Researcher: A lone histidine sits on a helix in this site on dihydroneopterin triphosphate 2'-epimerase, among polar and charged neighbours.

The target sequence is: MAQPAAIIRIKNLRLRTFIGIKEEEINNRQDIVINVTIHYPADKARTSEDINDALNYRTVTKNIIQHVENNRFSLLEKLTQDVLDIAREHHWVTYAEVEIDKLHALRYADSVSMTLSWQR

The starting nanobody is: QVKLQQSGGGLVQPGGSLRLSCAASESIFSESLMGWYRQAPGNQRELVATINTSGITFYADSVKGRFTISRDNAKNTVYLQMNNLEPGDTAVYYCNLKYVDDDLNYYEYWGQGTQVTVSS

In silico complex, binder last:
């Protein structure tokens, strides 16, 4: 049986980007909320106290910010897939999940969200 | 202090090709979102293409299928291959580097600009 995976979450990362195909969406940045879940084997980091044995969530966060806030997106599916690809890039990752909320996309709802996941 | 040194460009006939290069002076290049922008006289500077640290690319609709952005992290250099050039591609092209540090501060650097002229 595999060792228990560690789970790191980047919770409620609030960014602004262009997302959508309507004229107002093309011309105006919108607030989005990103939640990232990553599973990786933490056996060595739990005992070694060596930062090189742990997943670097700061690097994941920095790469997401750079990509999302500096590009234009039409489909929530594409935006979510790009963030998922960033989150799963490190070869230790065994599972990743990304949920992105498009705030105020519907008048009577808090958000519309897209969730995508990947498993090794 | 990051410096971006551009090369390439020039005069070409419609249908021709050019390759632009931009070399960064610092190793933060490999952690950065690289981009190409262009500005024709009387117009606002517009995004042409970006490439992130994972190799994910974006293109403006006007250049999709004709332009290709690429990067070589060993040489701290980003490239723009421009094929099937049209008179509407005439502009000054600027290399751009966007970097987010560990404290999530944004940094942005621009190259000096390279003239591309497409005329018969």
């Amino acid at each position: 049986m595999a060792q228990p995976a560690a789970i790191i979450r980047i919770k409620n990362l609030r960014l602004r980007t262009f997302i959508g195909i309507k004229e107002e969406e093309i011309n105006n940045r919108q607030d989005i909320v990103i939640n990232v879940t990553i599973h990786y084997p933490a056996d060595k980091a739990r005992t070694s106290e060596d930062i090189n044995d742990a997943l670097n969530y700061r690097t994941v966060t920095k790469n997401i910010i750079q990509h999302v806030e500096n590009n234009r997106f039409s489909l929530l599916e594409k935006l979510t897939q790009d963030v998922l690809d960033i989150a799963r890039e490190h070869h230790w990752v065994t599972y990743a999940e990304v949920e992105i909320d498009k705030l105020h996309a519907l008048r009577y709802a808090d958000s519309v969200s897209m969730t995508l996941s990947w498993q090794r | 202090q990051v410096k971006l040194q551009q090369s390439g460009g020039g005069l070409v006939q419609p249908g021709g090709s050019l390759r632009l290069s931009c070399a960064a002076s610092e190793s933060i290049f490999s952690e950065s979102l690289m981009g190409w922008y262009r500005q024709a006289p009387g117009n606002q500077r517009e995004l042409v293409a970006t490439i992130n640290t994972s190799g994910i690319t974006f293109y403006a609709d006007s250049v999709k299928g004709r332009f290709t952005i690429s990067r070589d992290n060993a040489k701290n250099t980003v490239y723009l291959q421009m094929n099937n050039l049209e008179p509407g591609d005439t502009a000054v092209y600027y290399c751009n580097l966007k970097y987010v540090d560990d404290d999530l501060n944004y940094y942005e650097y621009w190259g000096q600009g390279t003239q591309v002229t497409v005329s018969s």

How do they meet?

Modeller: The binder's CDR2 lies against that histidine, target His67, while CDR1 and CDR3 meet the stretch from target Arg58 to Asn70. Numbering is sequential along each chain, with no antibody scheme. All structures and outcomes here are computed predictions, not laboratory measurements.

Researcher: Does the L33I variant outperform the starting design?

Modeller: No, it is predicted to bind far worse. Binder Leu33, in CDR1, rests against target Gln66 and Asn70, whereas the isoleucine variant cannot be placed reliably on the target. Isoleucine is the same size but branches nearer the backbone, which suggests that shape matters here. Leucine stays.

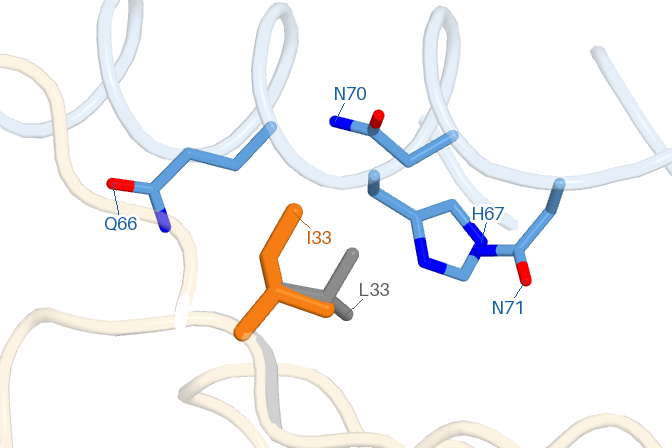
L33I is laid onto the earlier design's pose near target Gln66, His67, Asn70 and Asn71, with the old side chain gray, the new one orange and target residues blue. The close-ups each come from a single predicted structure, whose polar contacts are dashed; some don't hold up in repeat predictions, and the text doesn't count them.

Researcher: Does F58N disrupt the binder's association with the target?

Modeller: No, predicted association improves. In CDR2, binder Phe58 lies against target His67, Asn71 and Phe73. Asparagine keeps only the contact with Asn71, against which binder Thr50 now also settles. A small polar side chain may suit this target loop better than a ring, despite touching less of it. F58N enters the running best.

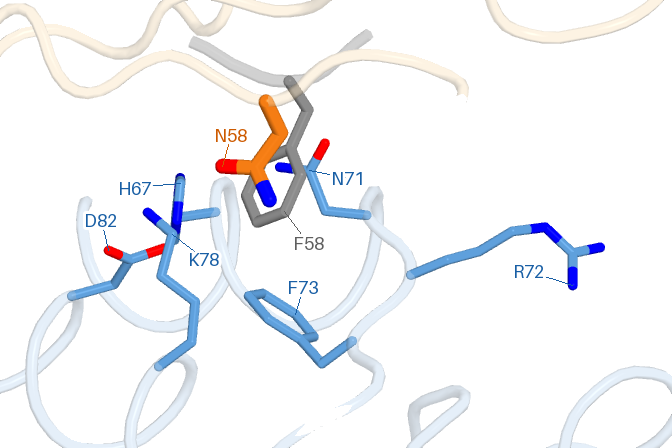
F58N is shown with target His67, Asn71, Arg72 and Phe73.

Researcher: Verdict on L33F?

Modeller: Strongly detrimental, by prediction. The ring keeps leucine's contacts with target Gln66 and Asn70 and reaches His67. However, binder Glu31 loses its salt bridge to target Lys62, and binder Glu31 and Val100 lose backbone hydrogen bonds to Gln66. The extra bulk probably displaces its neighbours, and new CDR3 contacts with Lys62 do not compensate. The mutation is dropped.

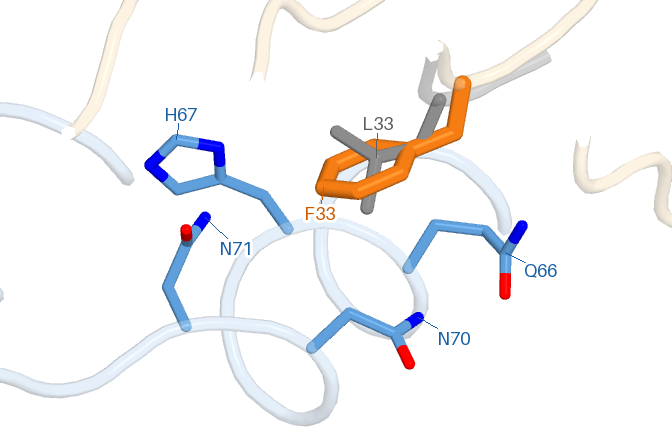
L33F is shown with target Gln66, His67 and Asn70.

Researcher: What's the likely effect of T53V?

Modeller: No real change in predicted binding. Binder Thr53, in CDR2, touches target Asn63 and hydrogen bonds to it. Valine replaces the hydroxyl with a methyl, keeping the contact without the bond, and binder Val100 loses its backbone bond to target Gln66. The hydroxyl seems dispensable, but the running best keeps threonine.

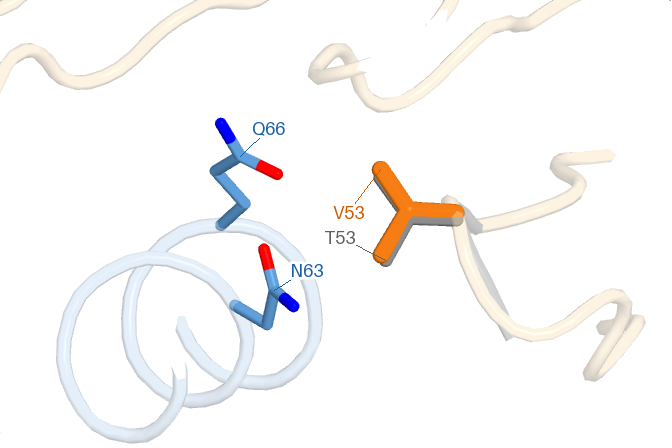
T53V appears beside target Asn63 and Gln66.

Researcher: Is it correct to say that I56K outperforms the running best?

Modeller: No, it is predicted to underperform badly. Binder Ile56, in CDR2, nestles against target His67, Asp82 and Asp85, and with lysine no dependable arrangement of the complex emerges. Those aspartates might seem to invite a positive charge, but the spot appears to prefer a compact hydrophobic side chain. Isoleucine stays.

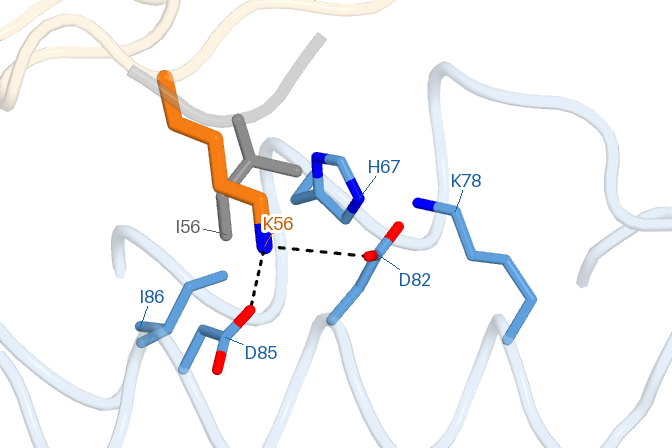
I56K is shown with target His67, Lys78, Asp82 and Asp85.

Researcher: Does S54E disrupt association?

Modeller: Yes, modelled association is severely disrupted. Binder Ser54, in CDR2, hydrogen bonds to target Glu89, and glutamate puts a negative charge against that same acid. Repulsion is the likely cause. Elsewhere, binder Glu31 loses its salt bridge, Leu33 leaves target Asn70, and binder Thr50 loses its hydrogen bond to target Asn71. Serine is retained.

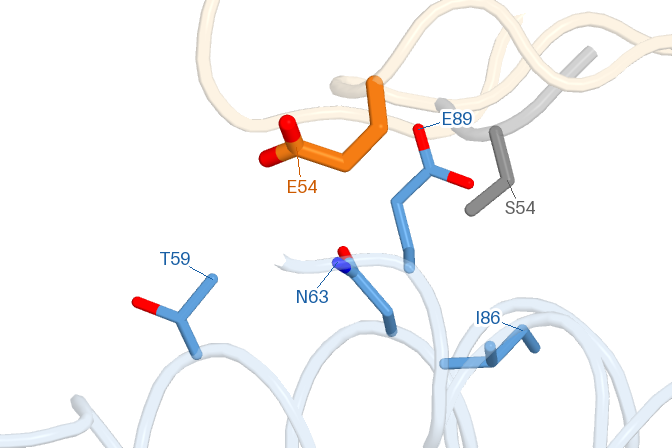
S54E appears with target Asn63, Ile86 and Glu89.

Researcher: Verdict on L33M+D101S?

Modeller: Detrimental in the prediction, so neither is kept. Binder Met33 preserves leucine's contacts and adds a backbone hydrogen bond to target Gln66, as does binder Lys98. Meanwhile binder Val100 loses its own bond there, and Glu31 its salt bridge. Binder position 101, in CDR3, only grazes target Lys62 with either side chain. That makes the flexible methionine the likelier culprit, though the mutations are not tested separately.

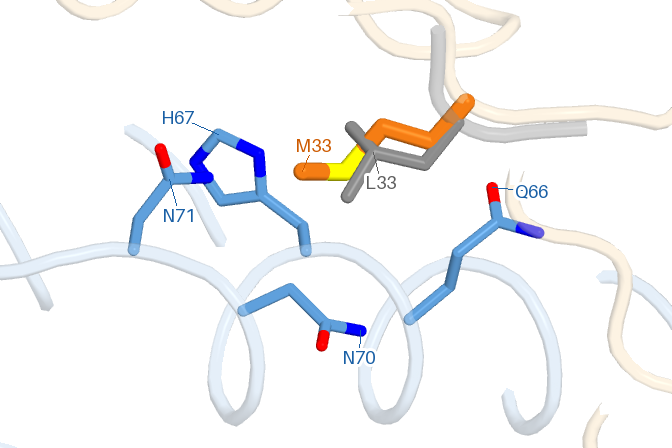
L33M is shown with target Gln66, His67, Asn70 and Asn71.

Researcher: What's the likely effect of Y106R?

Modeller: A gain in predicted binding. In the running best, binder Tyr106 in CDR3 only brushes target Asn70, while arginine forms a salt bridge with target Glu69. A long, positive side chain seems to put an underused position to work, even though binder Glu31 loses its salt bridge to target Lys62. Y106R is carried forward with F58N.

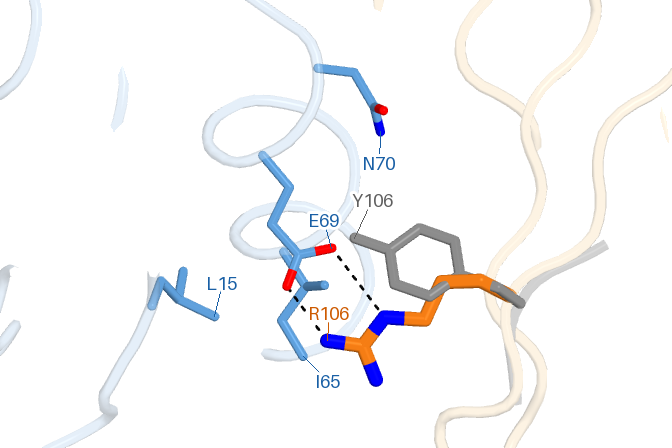
Y106R appears with target Ile65, Glu69 and Asn70.

Researcher: Does the K98T variant outperform the running best?

Modeller: No, predicted performance is on par. Binder Lys98, in CDR3, leans on target Asn70, and threonine does the same. Neither lysine's charge nor its length appears necessary for that contact. The running best is unchanged.

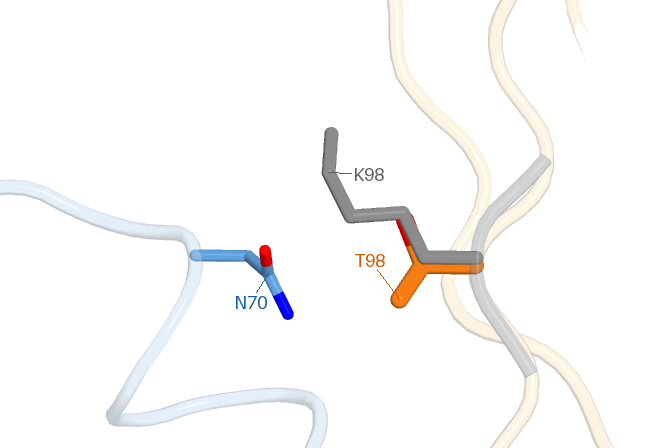
K98T is shown beside target Asn70.

Researcher: Does S54Y+V100Y disrupt association?

Modeller: No, computed association is about the same. Binder Tyr54 trades serine's hydrogen bond to target Glu89 for one to Asn63, and lies against Asn63, Ile86 and Glu89. In CDR3, binder Tyr100 keeps valine's contacts with target Lys62 and Gln66, reaches Ile65 and Glu69, and hydrogen bonds to Glu69 and Asn70 in place of the backbone bond to Gln66. However, binder Asn52 and Ile56 both let go of target His67. Gains and losses may cancel, and neither mutation is kept.

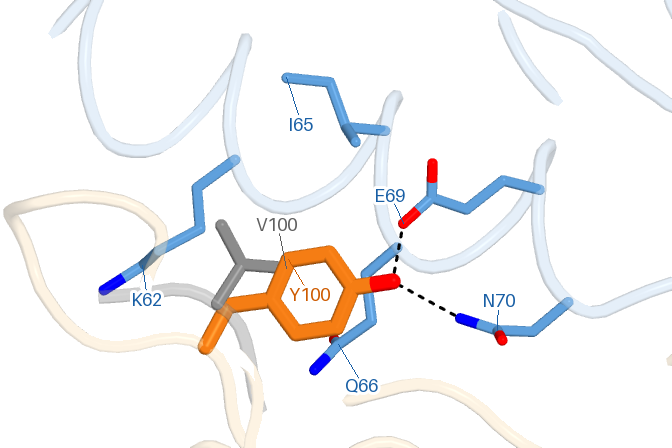
V100Y is shown with target Lys62, Ile65, Gln66, Glu69 and Asn70.

Researcher: Verdict on E31T?

Modeller: Neutral, by prediction. Binder Glu31, in CDR1, already lacks its salt bridge in the running best and holds target Gln66 through a backbone hydrogen bond. Threonine preserves that bond, which may be why the side chain matters little. Glutamate stays.

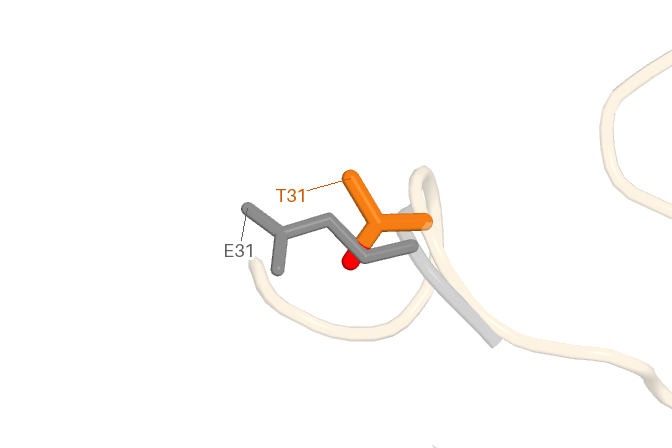
E31T is shown with no target residue close enough to be drawn.

Researcher: What's the likely effect of L33Y+D102G?

Modeller: A large loss in predicted binding, with no trustworthy placement of the binder. Tyrosine brings a ring to where leucine fits against target Gln66 and Asn70. In CDR3, binder Asp102 touches target Arg58, makes a backbone hydrogen bond to it and forms a salt bridge with target Lys62. Glycine removes the charge and may loosen the loop. Either mutation could be responsible, and both are dropped.

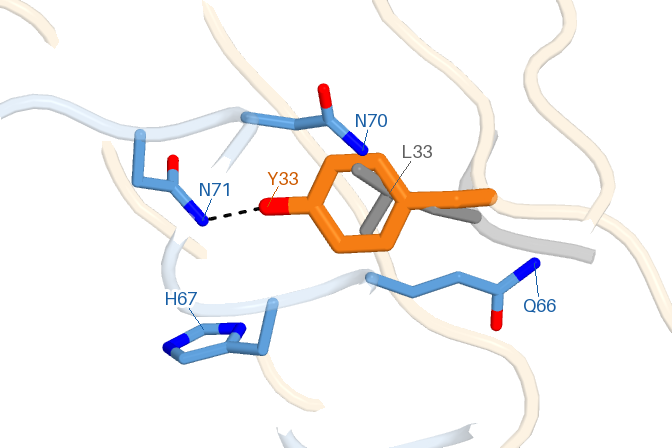
L33Y appears with target Gln66, His67, Asn70 and Asn71.

Researcher: Is it correct to say that L33W outperforms the running best?

Modeller: No, its predicted binding is far worse. Like phenylalanine, tryptophan adds target His67 to leucine's contacts. This time binder Thr50 loses its hold on target Asn71, and binder Asn52 loses its hydrogen bond to His67. The large ring plausibly crowds CDR2 away from its partners, so leucine remains.

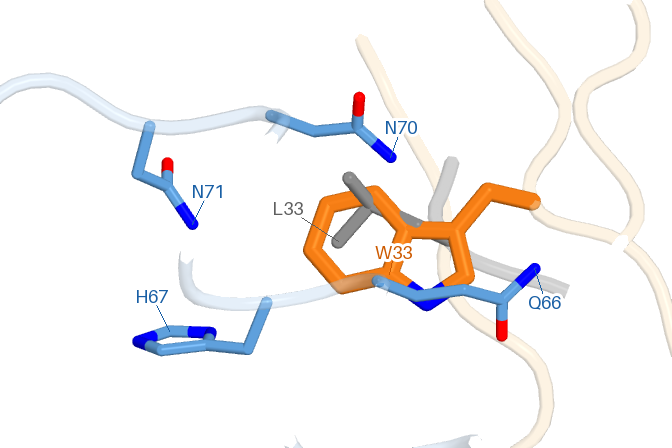
L33W is shown with target Gln66, His67, Asn70 and Asn71.

Researcher: Does N52R disrupt association?

Modeller: Yes, and severely in the prediction. Binder Asn52, in CDR2, hydrogen bonds to target His67, whereas arginine stretches to target Ile86 and forms a salt bridge with Glu89. Binder Ile56 also leaves His67, and binder Thr50 leaves target Asn71. Polar contacts appear elsewhere, including the restored salt bridge of binder Glu31, but they apparently cannot replace the close fit around the histidine. Asparagine stays.

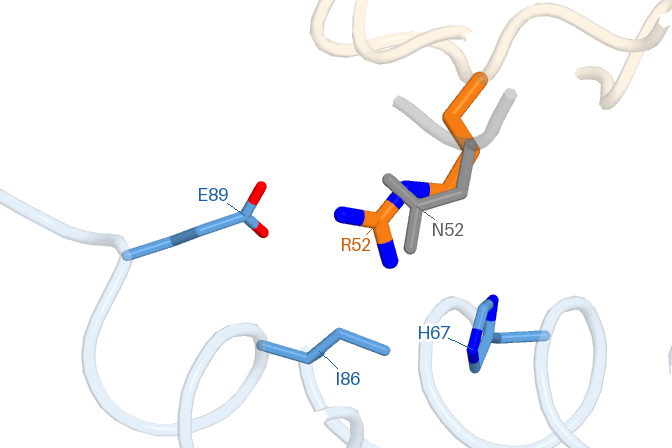
N52R appears with target His67, Ile86 and Glu89.

Researcher: Verdict on L33Q?

Modeller: Detrimental to predicted binding. Glutamine makes a backbone hydrogen bond to target Gln66 and also bonds to Asn71 and the backbone of Asn70. Yet leucine's snug contact with Asn70 goes, and binder Thr50 and Asn58 no longer press against Asn71, although Asn58 gains a hydrogen bond to it. Polar groups must shed water to enter an interface, so the new bonds may not repay the lost packing. The mutation is not kept.

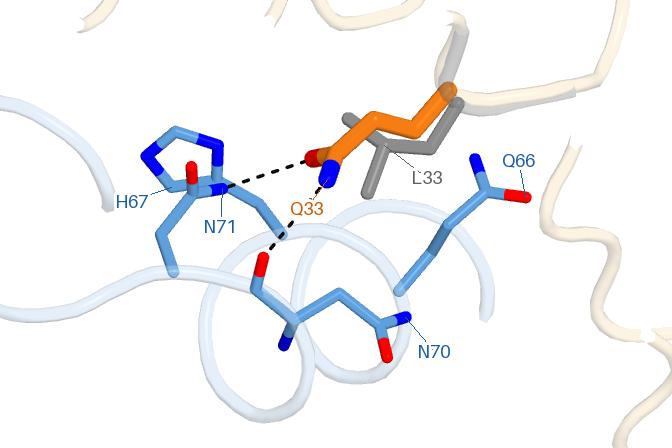
L33Q is shown with target Gln66, Asn70 and Asn71.

Researcher: What's the likely effect of D102E+L104Q?

Modeller: A large loss in expected binding, and the modelled complex is too uncertain to read new contacts from. Glutamate keeps the charge of binder Asp102 but adds length, which could spoil the fit with target Arg58 and Lys62. Glutamine makes binder position 104, also in CDR3, polar where leucine meets the hydrophobic target Ile65. Their effects cannot be separated, and neither goes forward.

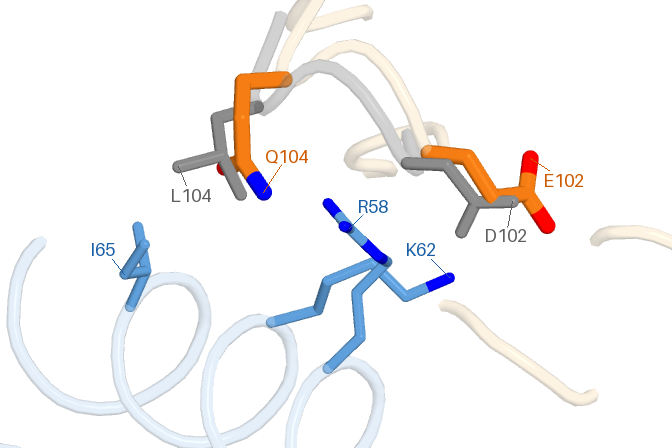
D102E+L104Q is laid onto the earlier design's pose beside target Arg58, Lys62 and Ile65.

Researcher: Does the T57V+K98F variant outperform the running best?

Modeller: Yes, it is predicted to bind better. In CDR2, binder Thr57 hardly reaches target Lys78, while Val57 makes a backbone hydrogen bond to it. Binder Phe98 extends lysine's contact with target Asn70 across Gln66 and Glu69, as a broad ring can. Binder Leu47, in the framework, now meets target Asn71 and Arg72, and binder Asn58 hydrogen bonds to Asn71. Neither mutation can take sole credit, and both are kept.

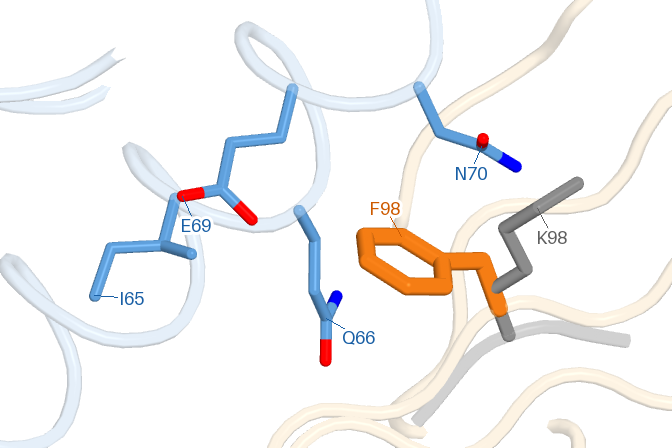
K98F is shown with target Ile65, Gln66, Glu69 and Asn70.

Researcher: Which design is best overall?

Modeller: The one carrying T57V+F58N+K98F+Y106R. It is predicted to bind far better than the start, and its interface is modelled with confidence.

Its sequence is: QVKLQQSGGGLVQPGGSLRLSCAASESIFSESLMGWYRQAPGNQRELVATINTSGIVNYADSVKGRFTISRDNAKNTVYLQMNNLEPGDTAVYYCNLFYVDDDLNRYEYWGQGTQVTVSS

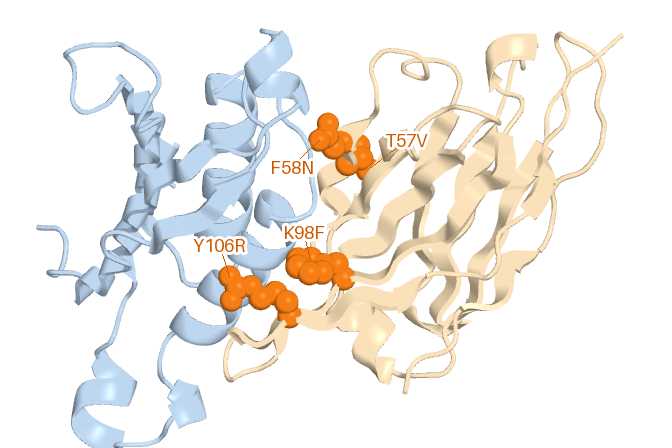
The whole final complex is shown with the target pale blue, the binder pale orange and the side chains that differ from the start as orange spheres.

Researcher: What does this target want from a binder?

Modeller: The predictions favor a close fit along target Gln66, His67, Asn70 and Asn71. Binder Leu33 is central, since every variant replacing it fares worse. In CDR2, they favor a short hydrogen bonding Asn52 and a hydrophobic Ile56 at target His67, small polar Thr50 and Asn58 at target Asn71, and an uncharged residue such as Ser54 facing target Glu89.

In CDR3, they favor matched charges, with binder Asp102 at target Lys62 and binder Arg106 at target Glu69. The best design also has hydrophobic Val100 and Leu104 over target Ile65, and an aromatic Phe98, whose benefit is seen only together with Val57. Binder positions 31 and 53 tolerate the substitutions tried.

The predictions argue against rings or a polar side chain at binder position 33, an acid at 54, long positive side chains at 52 or 56, and the paired mutations that replace Asp102. Extra contacts bring no predicted gain when they cost CDR2 its hydrogen bond to target His67.